Student: What is the starting design, and how does it sit on its target?

The target, a VOC domain-containing protein from Verrucomicrobiae: MQEFNHVGIPTTFEREGETYLEDAKLYITDFANHPYKIEWLRFEEDSPMPEILKTTAHVAYMVDDLEKAMEGKQTLLEPFEPMEGLRVAFILDDGAPVEFMQEI

The starting minibinder: REEFYKSLIEYLFRKFDISKLVMIESGDRVSFLIVFKNKKGDPVAGFVAEPANNEEKIREKLLEILDRVPRR

Predicted starting complex, target first:
């Protein structure tokens, strides 16, 4: 099962309601209450995240099995846990970043 | 603590064909991004973050990622 979750868009503008992800040096907004499911991503200059994520919008999907969703795909970022209860990974689809997210 | 991470980084570069490693310390936490080529030769990144004093967990997570990397 793959279910669309959000679109992540890099930005340099501060917004109200940002949550800080210290490990990634990244501020995010709450996509769940956004009318178009946009998650704004404001990266700090020294964020360790891959550069393509800082410059390119990505689509994100919830999946039942992260490893299965990634099979046969070009991996950008191997699975990790950005927060408790959630595993995510990124692939490249013809150069476009796509995020898969698995609740655990 | 700084000596542990320097020794670990030296070991990883000696044992694995790693293209890039970024280490960020922030407060009581440390983060690593490593870039390597998988067995197919594709560039791939892996990310680890843990409390900086949990050295064994950091080592464990880094080695789990690197299990997919060709050794030198």
């Amino acid at each position: 099962m793959q279910e669309f979750n959000h679109v992540g868009i890099p930005t340099t503008f501060e917004r109200e309601g940002e949550t800080y992800l210290e490990d990634a040096k990244l501020y995010i907004t709450d996509f769940a209450n956004h009318p178009y499911k946009i998650e704004w991503l404001r990266f700090e200059e020294d964020s360790p995240m891959p550069e393509i994520l800082k410059t390119t919008a990505h689509v994100a999907y919830m999946v039942d099995d992260l490893e299965k969703a990634m099979e046969g795909k070009q991996t950008l970022l191997e699975p990790f846990e950005p927060m408790e209860g959630l595993r995510v990974a990124f692939i490249l689809d013809d150069g476009a970043p796509v995020e898969f997210m698995q609740e655990i | 603590r700084e000596e542990f991470y320097k020794s670990l980084i030296e070991y990883l570069f000696r044992k694995f064909d790693i293209s890039k490693l970024v280490m960020i310390e922030s407060g009581d936490r440390v983060s690593f991004l490593i870039v390597f080529k998988n067995k197919k030769g594709d560039p791939v990144a892996g990310f680890v973050a843990e409390p900086a004093n949990n050295e064994e967990k950091i080592r464990e997570k880094l080695l789990e990622i690197l299990d997919r990397v060709p050794r030198r």

Tutor: All structures and binding effects here are computed predictions, not measurements. The binder's third strand pairs with the target's backbone, through hydrogen bonds from A45 to target L76 and E78. Binder V22, I24, L33 and F47 gather around target P48. On the flanks, binder R29 forms a salt bridge with target D23, and binder R68 forms another with target E78.

Student: Do S to N at position 31 and F to Y at position 47 together improve predicted binding?

Tutor: No, it declines sharply, and the mutant has no reliable placement. Binder S31 normally hydrogen-bonds to the backbone of target D23, while F47 lies against target D23, P48, M49 and F80. Both replacements are bulkier and may crowd this area, but their effects can't be separated here.

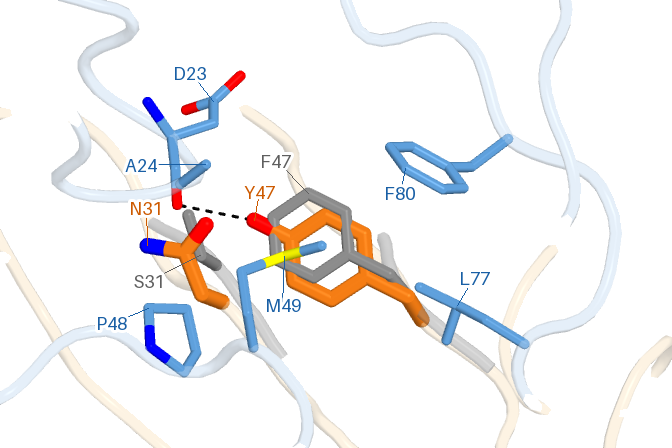
S to N at position 31 and F to Y at position 47, with old side chains gray, new ones orange, and target residues including D23, P48 and F80 blue. The close-ups each come from a single predicted structure, whose polar contacts are dashed; the text counts only contacts that most of the models share.

Student: Does E to G at position 50 gain or lose affinity?

Tutor: It gains predicted affinity and becomes the best design so far. Neither residue touches the target consistently, so contacts don't explain it. Removing a negative charge may help against an acidic target.

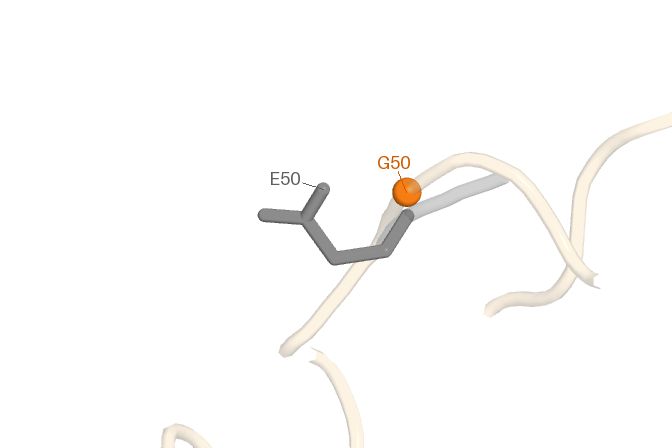
E to G at position 50, with no target residue close enough to draw.

Student: I only have budget for improvements. Does S to N at position 31 with V to A at position 44 qualify?

Tutor: It doesn't; predicted binding plunges, with no dependable pose. Asparagine may disturb serine's hydrogen bond to target D23, and alanine offers less surface than valine to target T75 and E78. Either could be responsible.

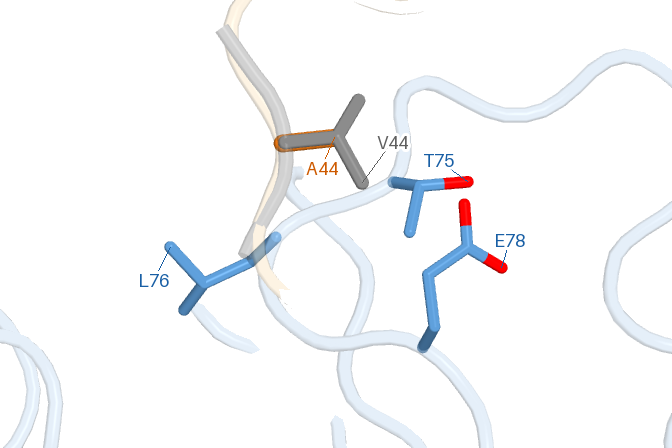
V to A at position 44, near target T75, L76 and E78.

Student: Does R to K at position 29 improve on the best design so far?

Tutor: No, predicted binding declines steeply, and the docking becomes uncertain. Binder R29 both rests on target D23 and pairs with its charge. Lysine is positive too, so arginine's reach and flat, hydrogen-bonding tip probably matter.

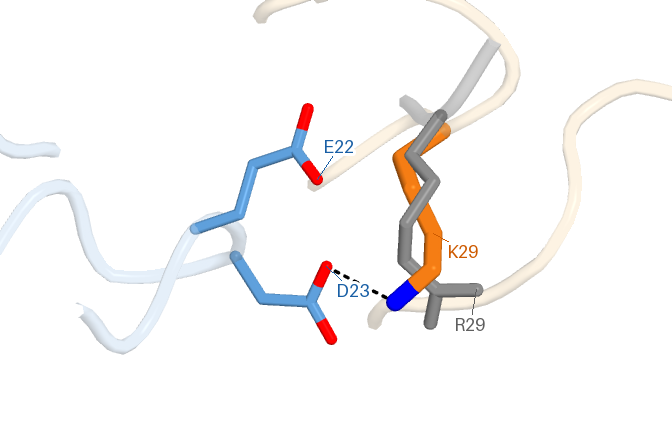
R to K at position 29, near target E22 and D23.

Student: Is affinity gained or lost with F to R at position 47?

Tutor: Much of the predicted affinity is lost, along with any convincing pose. The binder's ring sits against target D23, M49 and F80. Despite the nearby aspartate, this largely greasy spot seems unsuited to a charge.

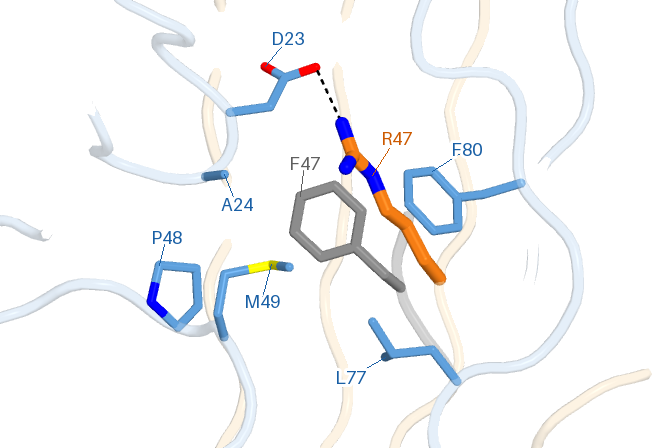
F to R at position 47, among target D23, P48, M49 and F80.

Student: Would F to Y at position 47 alone make my budget?

Tutor: No; predicted binding goes far down. Tyrosine keeps the ring's contacts and even hydrogen-bonds to the backbone of target D23, while binder A45 loses touch with target L77. The new bond may not repay the cost of fitting and burying a hydroxyl. This substitution could by itself account for the first mutant's decline.

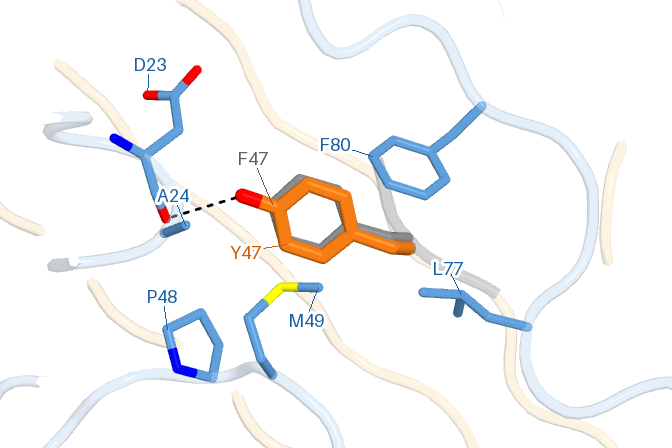
F to Y at position 47, among target D23, M49, L77 and F80.

Student: Is binding improved by I to M at position 24?

Tutor: No, it is predicted to be much weaker. Methionine retains isoleucine's contacts with target K25 and P48 and also reaches D46, so no missing contact explains the drop. A side chain branched near the backbone may support this strand better than a long, flexible one.

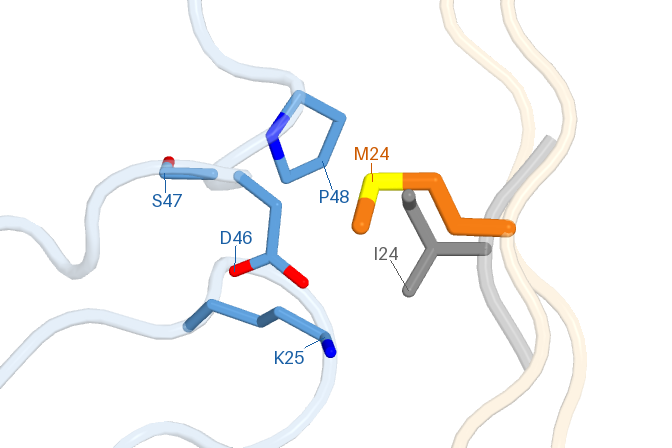
I to M at position 24, near target K25, D46 and P48.

Student: Which way does affinity move with R to K at position 29, L to M at position 33 and R to L at position 68?

Tutor: Far down in the prediction, with no trustworthy pose. Binder L33 normally covers target P48, M49 and P50, and leucine at 68 cannot form arginine's salt bridge to target E78. But lysine at 29 is already very costly alone, so the other two can't be judged.

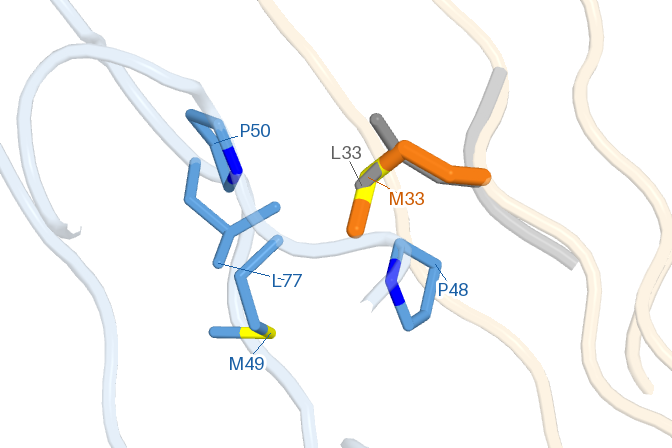
L to M at position 33, near target P48, M49 and P50.

Student: Does L to R at position 33 qualify for my budget?

Tutor: It doesn't; expected binding falls heavily, and no clear binding arrangement emerges. Leucine's partners, target P48, M49 and P50, are all nonpolar and offer little to compensate a buried charge.

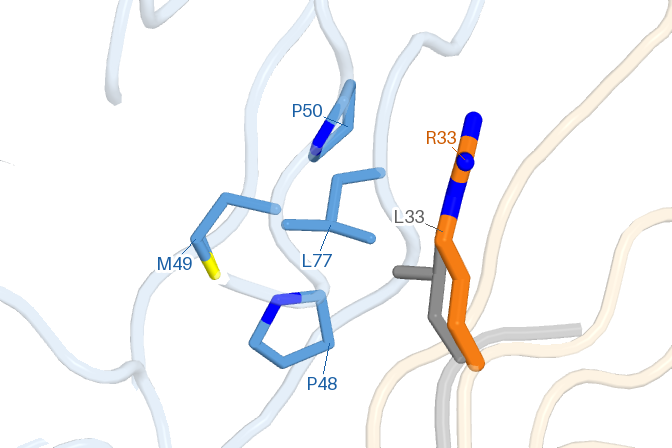
L to R at position 33, near target P48, M49, P50 and L77.

Student: Does P to I at position 43 bind better than the best design so far?

Tutor: No, modelled binding declines. Both residues only graze target T75. Binder K40 and D42 pick up contacts with target K73 and Q74, but binder V44 and A45 lose packing on target E78 and L77, respectively. The strand may shift unfavorably.

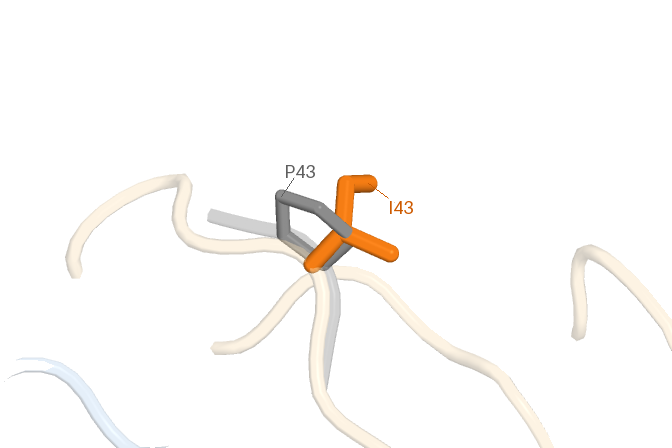
P to I at position 43, with no target residue near enough to show.

Student: Does V to Y at position 44 gain or lose affinity?

Tutor: It loses a great deal of predicted affinity and has no credible placement. Valine fits against target T75 and E78, right beside the paired backbones, where a large ring may hold the strands apart.

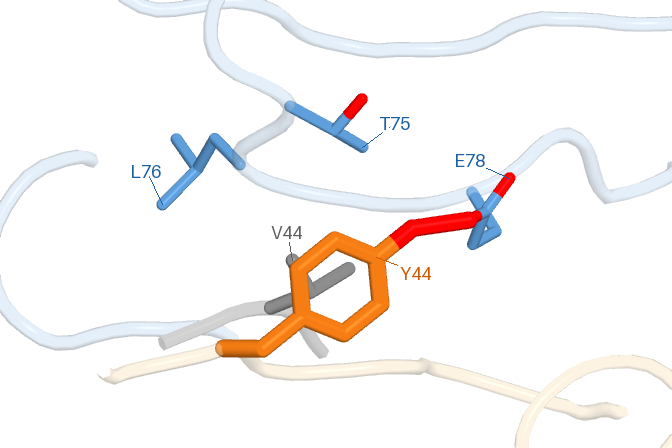
V to Y at position 44, beside target T75, L76 and E78.

Student: Is P to D at position 43 with R to K at position 68 worth my budget?

Tutor: Yes; predicted binding goes up, making this the best design so far. Aspartate still just brushes target T75, lysine preserves the salt bridge to target E78, and binder D42 now leans on target Q74. Neither substitution can take sole credit, but lysine seems acceptable here, unlike at 29.

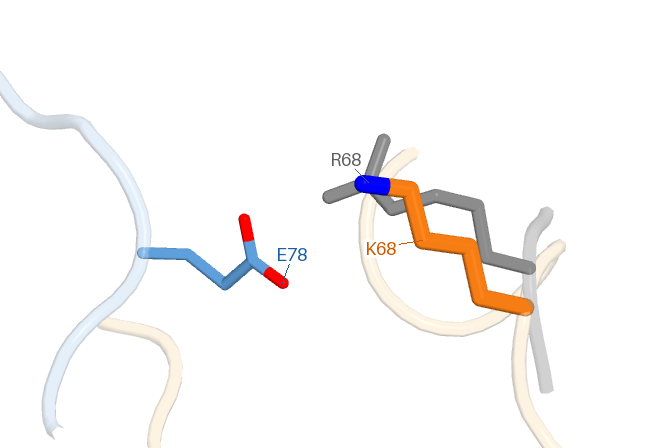
R to K at position 68, with target E78.

Student: Does I to V at position 34 improve binding?

Tutor: No, predicted binding is on a par, so isoleucine stays. Neither side chain has a lasting target contact, and trimming a methyl group apparently matters little.

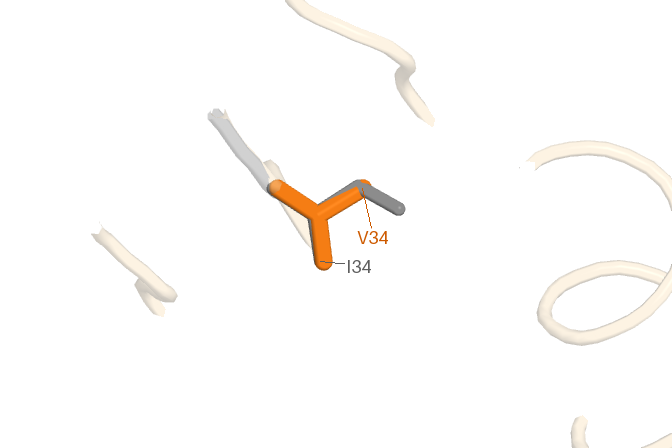
I to V at position 34, with no target residue in drawing range.

Student: Do L to I at position 33 and D to F at position 43 gain or lose affinity?

Tutor: They lose heavily in the prediction. Isoleucine keeps target P48 and M49 but misses P50, while phenylalanine, like aspartate, hardly meets target T75. Binder V22 and A45 lose packing too, though S31 and K40 gain contacts. Leucine's shape may suit the proline patch better, but either substitution could be to blame.

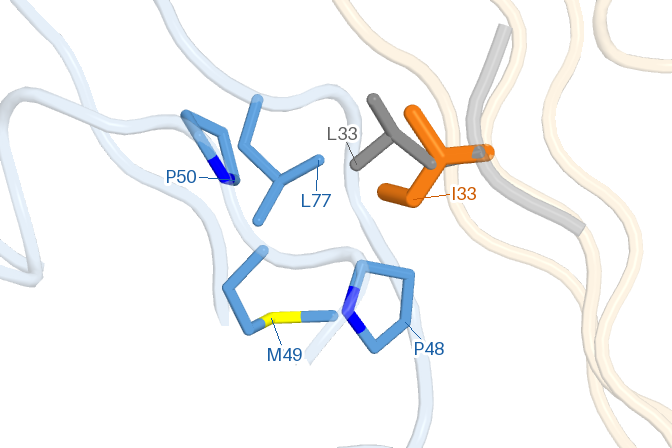
L to I at position 33, near target P48, M49 and P50.

Student: Does V to T at position 44 earn a place in my budget?

Tutor: It doesn't; computed binding goes down. Threonine keeps valine's packing on target T75 and E78 and adds hydrogen bonds to both, but binder L33, D42 and A45 each lose a contact. The site seems to prefer a compact nonpolar group.

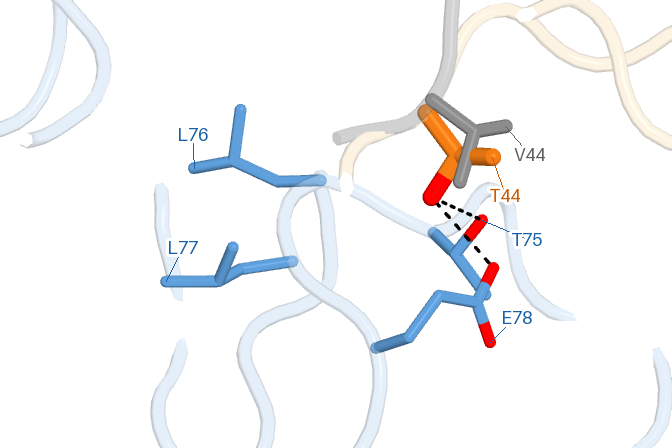
V to T at position 44, beside target T75, L77 and E78.

Student: Is binding better with R to P at position 1, I to V at position 24 and D to N at position 42?

Tutor: Yes, predicted binding improves, and all three enter the best design so far. Position 1 has no regular target contact either way, and valine keeps isoleucine's branching and its contacts with target K25 and P48. Asparagine touches target Q74 less than aspartate does, and binder L33 loses target M49. These contacts explain neither the gain nor which substitution supplies it.

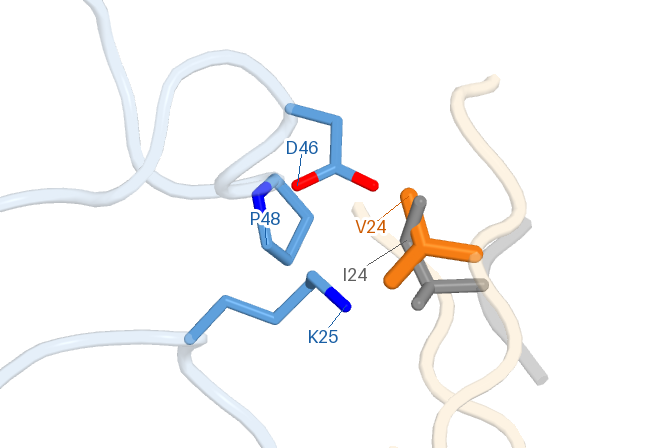
I to V at position 24, near target K25, D46 and P48.

Student: Is affinity gained or lost with F to W at position 36?

Tutor: Predicted affinity is gained, and this is now the best design so far. Phenylalanine makes no sustained target contact, whereas tryptophan rests against target E78. The larger ring probably spans a gap, adding to the packing from binder V44.

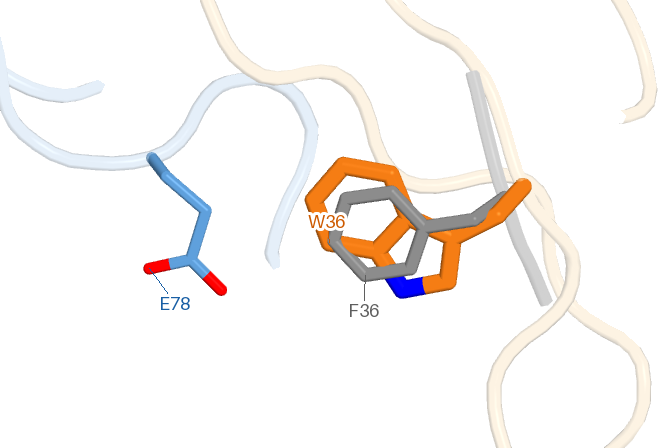
F to W at position 36, with target E78.

Student: Do S to K at position 7, S to T at position 19 and V to I at position 22 qualify together?

Tutor: They don't; predicted binding is flat, so none is kept. Binder positions 7 and 19 still lack steady target contacts, and isoleucine sits on target P48 just as valine does.

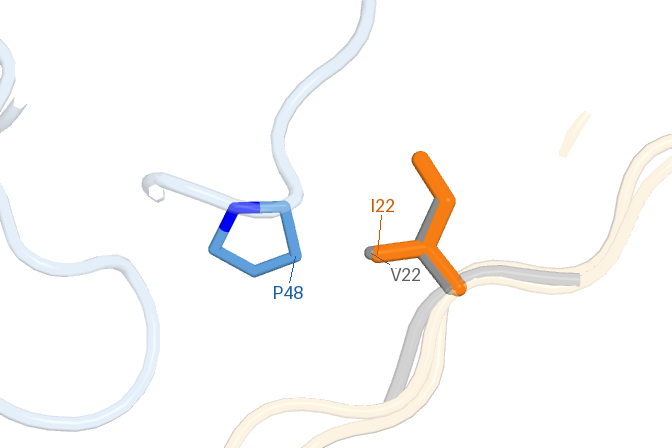
V to I at position 22, with target P48.

Student: Which design is best overall?

Tutor: The mutant that introduces W36. It also carries P1, V24, N42, D43, G50 and K68, has a confidently modelled interface, and is predicted to bind far better than the start.

Its sequence: PEEFYKSLIEYLFRKFDISKLVMVESGDRVSFLIVWKNKKGNDVAGFVAGPANNEEKIREKLLEILDKVPRR

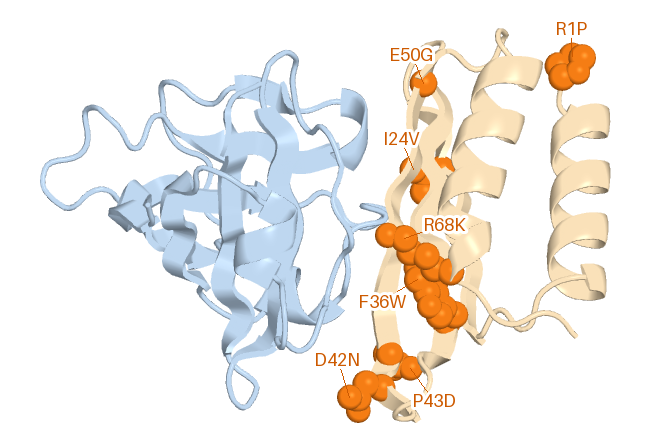
The whole final complex, with the target pale blue, the binder pale orange, and side chains that differ from the start as orange spheres.

Student: So what does this target want from a binder?

Tutor: The predictions favor a fitted nonpolar surface over target P48, M49, P50 and F80: phenylalanine at binder position 47, leucine at 33, and valine or isoleucine at 22 and 24. Around target E22 and D23, they favor arginine at 29, with S26 and S31 supplying hydrogen bonds, although serine's importance is never isolated. Along target T75 to E78, they favor backbone pairing through A45, valine at 44, tryptophan at 36 and a positive charge at 68. Away from direct contact, glycine beats glutamate at 50.

They argue against arginine at 33 or 47, lysine at 29, methionine at 24, isoleucine at 43, and tyrosine or threonine at 44. As tyrosine at 47 also shows, an extra hydrogen bond is no guarantee of better predicted binding.